The target is an HD-GYP domain-containing protein from Bacillaceae, and the sequence used here may be a single domain of it. The binder is an antibody Fv, with residues numbered sequentially along each chain.

Target sequence: MYFTIYCFTLFSNIENNGILDCVLYHHERFDGRGYPNQLKGNDIPLSARIIAIVDSYDAMTSKRLYRNEFTKEEALNEIKKHKGTQFDPEIAEVFINIIGEELTFH

Starting design: VH: EVQLVQSGAEVKKPGSSVKVSCKASGYTFTDYNINWVRQAPGQGLEWMGEIAPEYDQTFYAQKFQGRVTITADKSTSTAYMELSSLRSEDTAVYYCARSGIYYIESNAMDYWGQGTTVTVSS VL: DIQMTQSPSSLSASVGDRVTITCRISENIYDGLAWYQQKPGKAPKLLIYAADDLEDGVPSRFSGSGSGTDFTLTISSLQPEDFATYYCQHISGNPLTFGQGTKLEIK

Folding the sequences together gives this model.
Amino acid sequence: MYFTIYCFTLFSNIENNGILDCVLYHHERFDGRGYPNQLKGNDIPLSARIIAIVDSYDAMTSKRLYRNEFTKEEALNEIKKHKGTQFDPEIAEVFINIIGEELTFH
Amino acid sequence: EVQLVQSGAEVKKPGSSVKVSCKASGYTFTDYNINWVRQAPGQGLEWMGEIAPEYDQTFYAQKFQGRVTITADKSTSTAYMELSSLRSEDTAVYYCARSGIYYIESNAMDYWGQGTTVTVSS
Amino acid sequence: DIQMTQSPSSLSASVGDRVTITCRISENIYDGLAWYQQKPGKAPKLLIYAADDLEDGVPSRFSGSGSGTDFTLTISSLQPEDFATYYCQHISGNPLTFGQGTKLEIK
Repeated sequence: MYFTIYCFTLFSNIENNGILDCVLYHHERFDGRGYPNQLKGNDIPLSARIIAIVDSYDAMTSKRLYRNEFTKEEALNEIKKHKGTQFDPEIAEVFINIIGEELTFH
Repeated sequence: EVQLVQSGAEVKKPGSSVKVSCKASGYTFTDYNINWVRQAPGQGLEWMGEIAPEYDQTFYAQKFQGRVTITADKSTSTAYMELSSLRSEDTAVYYCARSGIYYIESNAMDYWGQGTTVTVSS
Repeated sequence: DIQMTQSPSSLSASVGDRVTITCRISENIYDGLAWYQQKPGKAPKLLIYAADDLEDGVPSRFSGSGSGTDFTLTISSLQPEDFATYYCQHISGNPLTFGQGTKLEIK
């Protein structure tokens, strides 16, 4: 559910390729083991690399049928442990810092 | 409770095919991949390939390319592995194993089936 | 291709001993390594994922460490039920591969 909202919120003022890339490639993995095209590293569109992290964070912190949701801290730790494998390590580090600062300010 | 239940043991002749099933329960089938791993007697673990049921997309180890076909039936939450042109060295225990995709801790294989013994003999 | 070297290939130890098993990888795989335990006649069991994360239900005497290219599985106080073969696996590349295994025998 939140995936589409994130794509529109972040890329609504960018050319259609940004939104299309997000929808098509957000399940690609930085290590090349993703879907649908097994794109690796920077071959994955930037919007897709960003949304992959956001979507995963949202999924971890949301209630699921067969598991309890992660706390925000737990979700950030999982993202950190998957830098360079599932996620772009530079974008993941930026995301972790942004969410960590948000927790501190609130 | 997450479970992967595999079909029973098989005895096959060289040149034939075997199809092993793996029925998943206790989780959303399309949120995870199913891997196939075999182990010949007294040997280590050998990854054969995997399927992502969400995308009906497969990866195969090059050693098995052309002989292995991995499929999934989302309506029954069941994955299948078919190995053709069997040889005696294909005698092994065949396991299915679940791994995560995009929002789960890792793509490590966290739940395994009980294994299916396939014996290839003339 | 990513190459993995697991050592030792076998070892014997006494109950209560501290045991370490290493896995070396030919390229940086960040934290993309898992450890498995397999007892005779049983399916492998995941012990550690993402290099150092203990799987639920695994005793705390098991721990993982390392990142990048050098990884270690440690059993801090060996128990009789720890007799098994241990495998490392990288979870980051294609194809997925397992180390050749370490057989742990308990005296």

The site combines helices and loops. At the start, the heavy chain meets the target's Tyr35 and the surface around its Ser56, the light chain covers target Lys81 to Gly84, and both reach target Arg33. All structures and outcomes below are computed predictions, not measurements. Each design is compared with the best so far, called the working design.

We begin with light-chain S92I, replacing a serine that grazes target Asp31 and Arg33. The predicted outcome is a loss of affinity. The variant has no reliable pose, so contacts cannot explain the loss, and the starting sequence remains the working design.

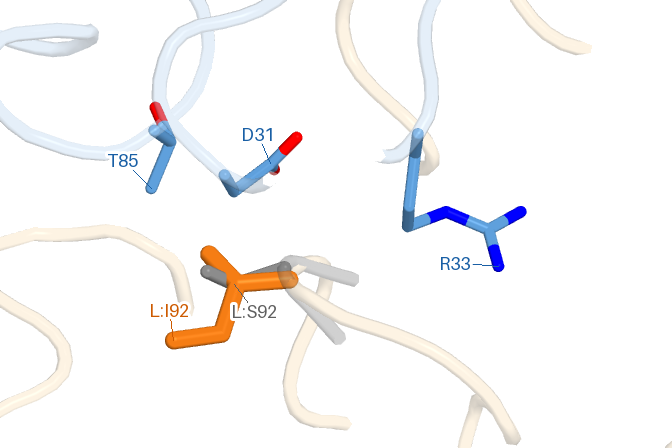
Light-chain S92I near target Asp31, Arg33 and Thr85, with the old side chain gray, the new one orange and target residues blue. Each close-up shows one of several predicted models, with close polar atoms joined by dashes; a bond that most other predictions lack is treated as absent in the text.

The next design pairs light-chain S92V with light-chain D31E, whose aspartate just reaches target Lys81. Swapped into the working design, the pair does not appreciably alter predicted binding. Val92 rests against target Asp31 and Thr85, while the longer Glu31 still only brushes Lys81. Neither is kept.

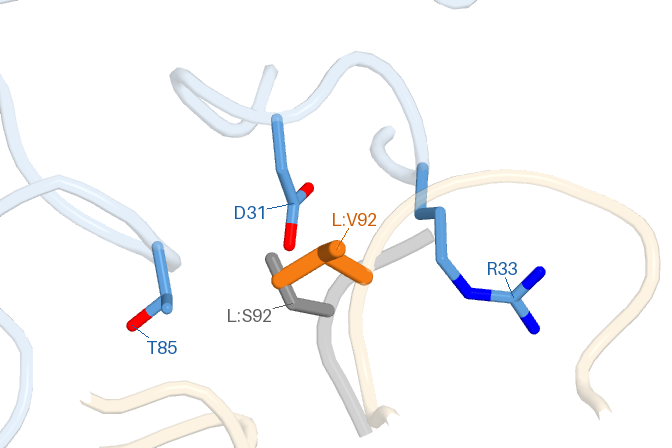
Light-chain S92V beside target Asp31, Arg33 and Thr85.

Heavy-chain Y102I and N107G replace a tyrosine lying against target His27 and an asparagine skimming target Arg29 and Arg33. The model suggests they leave the binder holding about as tightly. Neither new residue keeps a steady contact, but heavy-chain Tyr103 gains contacts with target Ser56, Met60 and Arg67, perhaps compensating. The working design stays.

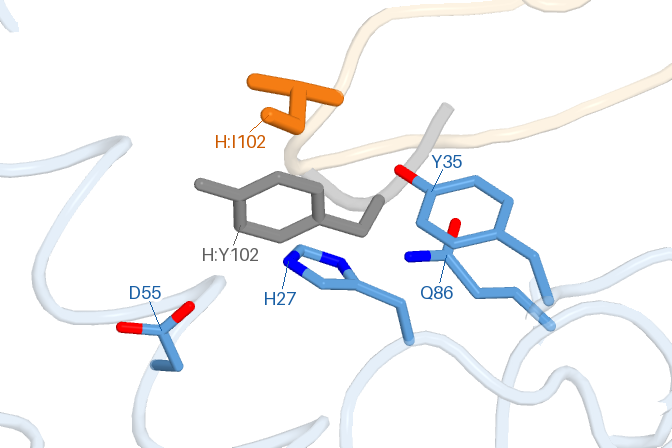
Heavy-chain Y102I with target His27, Tyr35, Asp55 and Gln86.

Heavy-chain Y27W and E105G alter residues that lightly touch target Tyr66 and His82, respectively. The prediction is essentially no change in affinity. Trp27 makes no lasting contact, Gly105 stays marginal, and light-chain Asp52 loses its salt bridge to target Lys81. Both replaced side chains seem dispensable, and the pair is set aside.

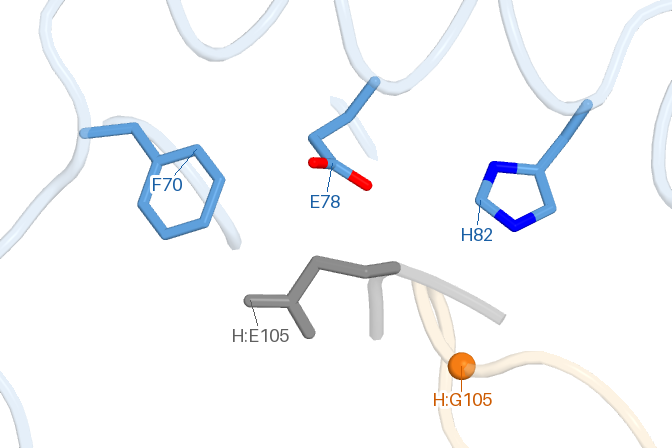
Heavy-chain E105G near target Phe70, Glu78 and His82.

Heavy-chain Y103D comes with light-chain D52E and L96Y. Tyr103 lies against target Ser56, Ala59 and Arg64, Asp52 pairs with target Lys81, and Leu96 leans on target Arg33. Together, the replacements impair predicted binding and are dropped. No dependable pose emerges. Trading a well-packed ring for a small charged group is a plausible cost, though any of the three could be responsible.

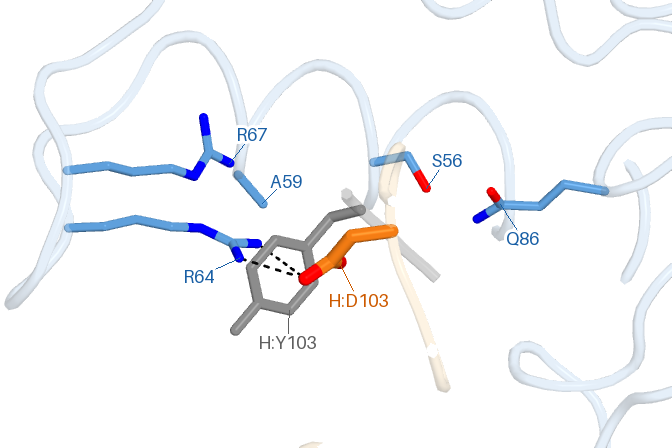
Heavy-chain Y103D among target Ser56, Ala59, Arg64, Arg67 and Gln86.

Another design combines heavy-chain D31S and E105R with light-chain G32A. The heavy-chain aspartate has no steady partner, the glutamate brushes target His82, and the glycine brushes target Thr85. The resulting binder is expected to hold less tightly and is discarded. Its pose is uncertain, and the old contacts are too faint to explain the result.

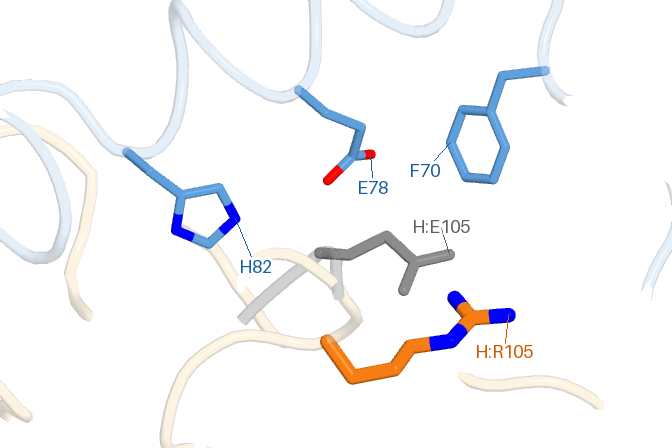
Heavy-chain E105R near target Phe70, Glu78 and His82.

Light-chain Y30F and G93R change a tyrosine covering target Lys83 and Gly84 and a glycine whose backbone hydrogen-bonds to target Arg33. Predicted affinity falls, so neither is retained. Without a trustworthy pose we can only infer a cause: Arg93 would bring bulk and positive charge close to the target's arginine, though the lost tyrosine hydroxyl may also matter.

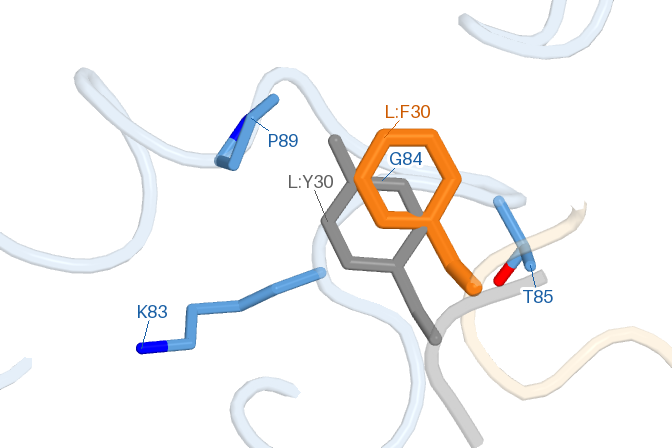
Light-chain Y30F beside target Lys83, Gly84, Thr85 and Pro89.

Next come heavy-chain Y55R, where the tyrosine rests on target Tyr35, and light-chain D31Y, where the aspartate grazes target Lys81. Introduced together, they boost predicted binding, and this becomes the working design. Arg55 keeps the Tyr35 contact, while Tyr31 lies against target Lys80 and Lys81. An aromatic ring can cover the long hydrocarbon stems of lysines, which may explain why this pair does better than the one containing Glu31. Heavy-chain Tyr103 also gains contacts, however, and neither replacement is tested alone.

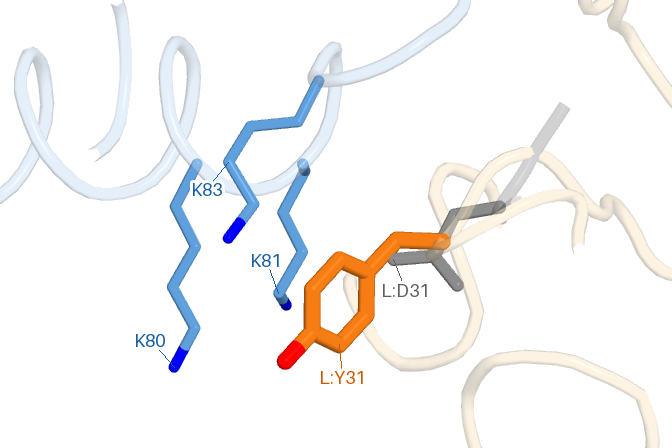
Light-chain D31Y with target Lys80, Lys81 and Lys83.

Heavy-chain G26S and light-chain G32D replace glycines at the fringes of target Tyr66 and Thr85, respectively. They are expected to leave the binder less tightly bound and are not adopted. The model finds no convincing pose. Aspartate may be awkward to accommodate near Thr85, but the serine cannot be ruled out.

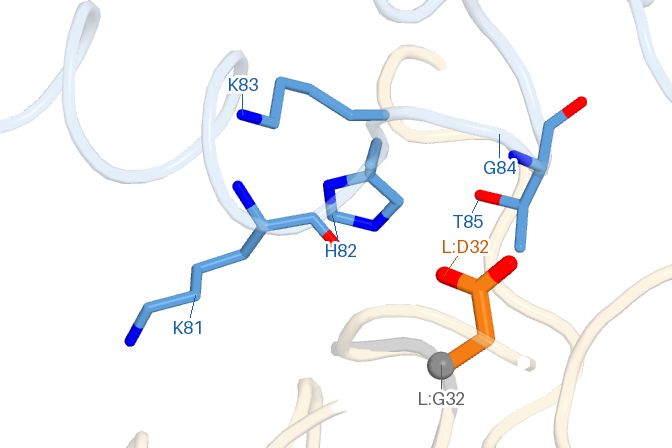
Light-chain G32D, laid onto the earlier design's pose, near target Lys81, His82, Lys83, Gly84 and Thr85.

Heavy-chain E50R and light-chain G93A and N94G all involve target Arg33: Glu50 forms a salt bridge with it, Gly93 makes a backbone hydrogen bond, and Asn94 touches it lightly. The predicted outcome is a large loss of affinity, and the design is rejected. No pose is credible. Turning an attractive charge pair into a repulsive one is a likely contributor, though the light-chain replacements may share the blame.

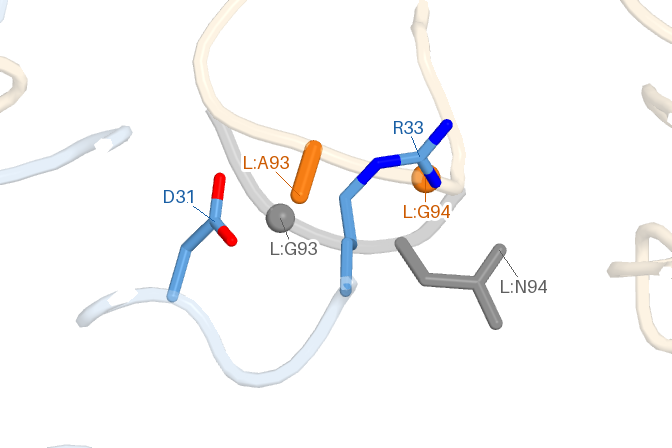
Light-chain G93A and N94G, laid onto the earlier design's pose, beside target Asp31 and Arg33.

Light-chain G93Y alone replaces the glycine that hydrogen-bonds to target Arg33. Placed in the working design, it weakens predicted binding and is dropped. The pose is again unresolved. Designs with arginine, alanine or tyrosine here all fare worse, suggesting that the loop needs glycine's small size or backbone freedom.

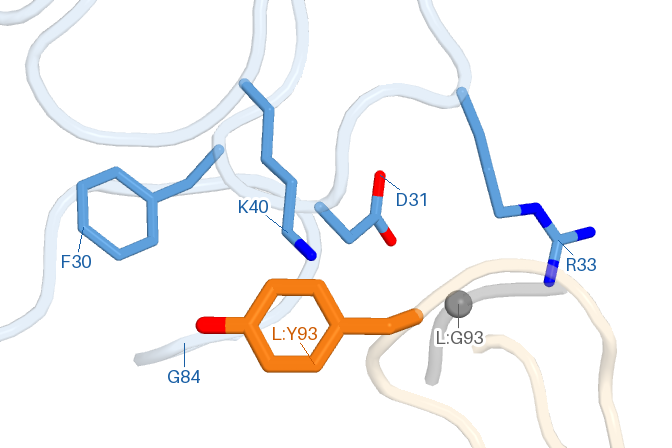
Light-chain G93Y with target Phe30, Asp31, Arg33, Lys40 and Gly84.

Heavy-chain Y103F is paired with heavy-chain N107D. Tyr103 now contacts target Ala59, Met60 and Arg67, with hydrogen bonds to Ser56, Arg67 and Gln86, while Asn107 skims target Arg29, Asp31 and Arg33. The modelled binder holds more tightly and becomes the working design. Phe103 sits against target Ser56 and Met60 and keeps the backbone bond to Gln86, so the hydroxyl appears unnecessary. Asp107 forms a salt bridge with target Arg29, despite the like charge of target Asp31 nearby. That bridge may offset contacts lost by heavy-chain Ile104 and Glu105, but the two replacements cannot be credited separately.

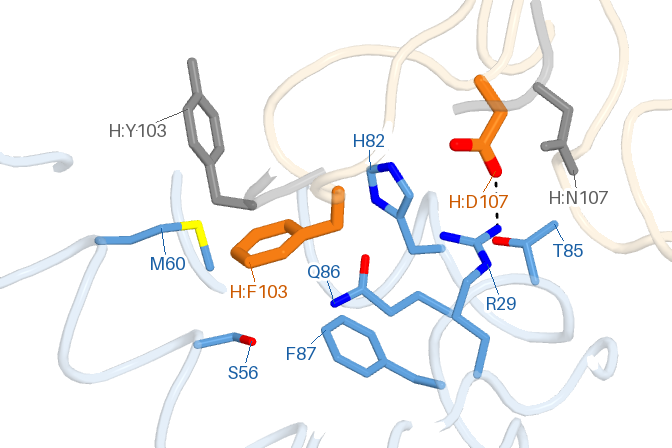
Heavy-chain Y103F and N107D, with the old binder laid onto the new pose, among target Arg29, Ser56, Met60, His82, Thr85, Gln86 and Phe87.

Light-chain I91Y replaces an isoleucine in glancing contact with target Asp31, Arg33 and Thr85. The prediction is a gain of affinity, and the tyrosine is carried forward. It touches the same residues just as lightly, so the contacts do not explain the gain.

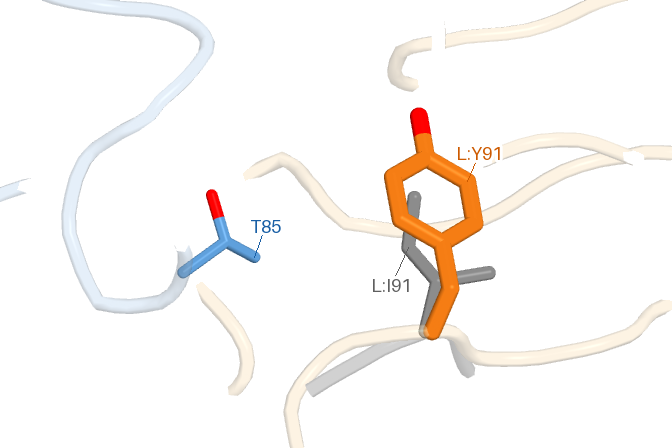
Light-chain I91Y beside target Thr85.

Heavy-chain R55Y, Y102K and E105P change an arginine resting on target Tyr35 and two residues that brush target Gln86 and His82, respectively. Combined, they impair predicted binding and are not kept. Tyr55 preserves the Tyr35 contact, Lys102 finds no stable partner, and the Pro105 backbone hydrogen-bonds to His82. Heavy-chain Asp107 gains a salt bridge to target Arg33, but Phe103 loses its contact with target Met60 and its backbone bond to His82. Unseating that ring may outweigh the new bonds.

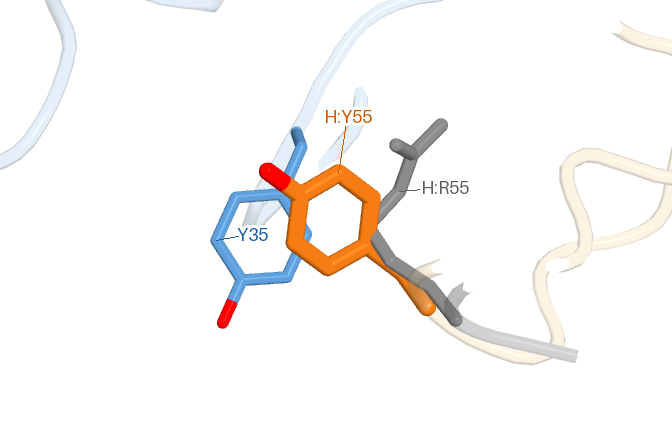
Heavy-chain R55Y against target Tyr35.

Heavy-chain I104L reshapes a side chain lying against target Met60. The binder is expected to hold about as tightly. Leu104 reaches both Met60 and target Phe70, while light-chain Ala50 loses a backbone bond to target Lys81. This greasy patch seems to accept either isomer, and isoleucine stays.

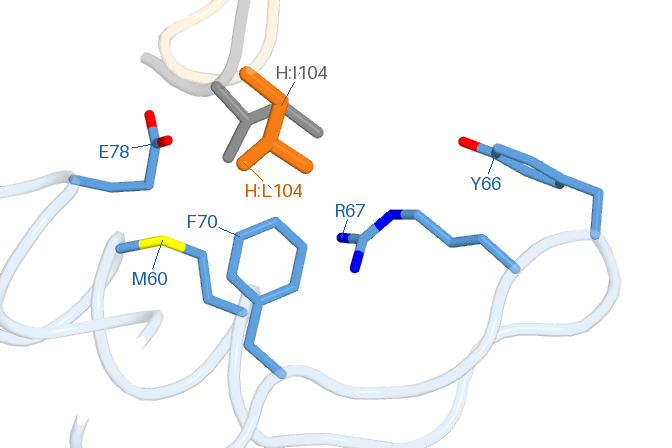
Heavy-chain I104L among target Met60, Tyr66, Arg67, Phe70 and Glu78.

Heavy-chain S106N joins light-chain G32A and S92I. Ser106 and Gly32 currently have no steady target contact, and Ser92 grazes target Asp31, Gly84 and Thr85. The predicted outcome is a gain of affinity, making this the working design. Asn106 still has no partner, Ala32 brushes Thr85, and Ile92 settles against Gly84 and Thr85. Light-chain Tyr91 and Gly93 gain backbone bonds to target Arg33 and Asp31, respectively, and heavy-chain Phe103 reaches target Phe87. A closer overall fit is a plausible reason. S92I alone lowered predicted affinity in the starting design, so its effect may depend on its companions or on neighbors acquired since, such as Tyr91.

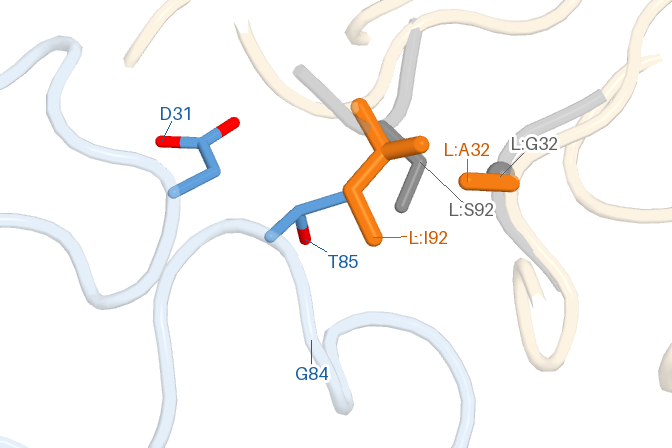
Light-chain S92I and G32A near target Asp31, Gly84 and Thr85.

Heavy-chain D107G comes with light-chain Y91R and L96I. Asp107 pairs with target Arg29, the Tyr91 backbone bonds to target Arg33, and Leu96 skims Arg33. Swapped in, the three sharply impair predicted binding and are rejected. Gly107 loses the salt bridge, Arg91 places positive charge near Arg33, and Ile96 remains marginal. Heavy-chain Asn106 gains hydrogen bonds, but Phe103 and Ile104 lose hydrophobic contacts. Removing an acid and adding a base probably suits these target arginines poorly.

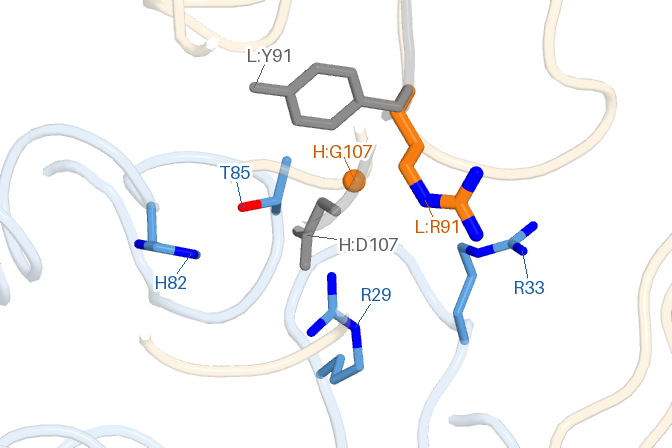
Light-chain Y91R and heavy-chain D107G with target Arg29, Arg33, His82 and Thr85.

Heavy-chain I104L and E105P replace an isoleucine now touching target Met60, Tyr66 and Phe70 and a glutamate grazing target His82. The modelled binder holds about as tightly, so the working design stands. Leu104 keeps Met60 and shifts toward target Glu78, His82 and Phe87, while Pro105 makes only faint contacts. Heavy-chain Phe103 loses target Ser56 and Phe87, and light-chain Tyr91 loses its backbone bond, so gains and losses appear to cancel.

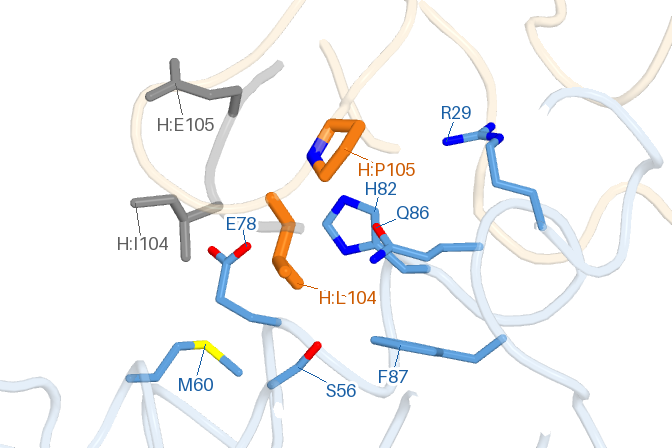
Heavy-chain I104L and E105P among target Arg29, Ser56, Met60, Glu78, His82, Gln86 and Phe87.

The best design overall carries heavy-chain Y55R, Y103F, S106N and N107D with light-chain D31Y, G32A, I91Y and S92I. Its predicted binding is far better than that of the start, although confidence in the modelled interface is only moderate.

Final design: VH: EVQLVQSGAEVKKPGSSVKVSCKASGYTFTDYNINWVRQAPGQGLEWMGEIAPERDQTFYAQKFQGRVTITADKSTSTAYMELSSLRSEDTAVYYCARSGIYFIENDAMDYWGQGTTVTVSS VL: DIQMTQSPSSLSASVGDRVTITCRISENIYYALAWYQQKPGKAPKLLIYAADDLEDGVPSRFSGSGSGTDFTLTISSLQPEDFATYYCQHYIGNPLTFGQGTKLEIK

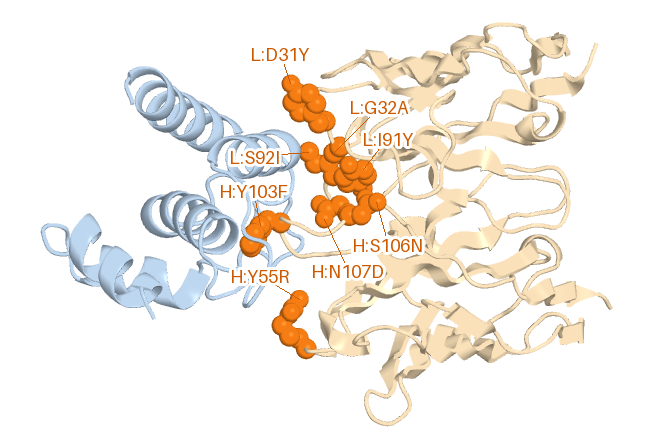
The final complex, with the target pale blue, the binder pale orange and side chains that differ from the start as orange spheres.

For this target, the predictions favor hydrophobic side chains around its Met60, Phe70 and Phe87: phenylalanine at heavy-chain 103 and isoleucine or leucine at 104. They favor acids at heavy-chain 50 and 107, facing target Arg33 and Arg29, while heavy-chain Arg55 and Phe59 cover target Tyr35 and Gln38. In the light chain, tyrosines at 30 and 31 lie over the target's lysine-rich stretch, and aspartates at 52 and 53 pair with its Lys81. Tyrosine is preferred at light-chain 91, and in that setting isoleucine at 92 fits against target Gly84 and Thr85. The predictions argue against replacing light-chain Gly93 and, on evidence from combined replacements only, against adding positive charge near target Arg33 or putting an acid in place of the ring at heavy-chain 103.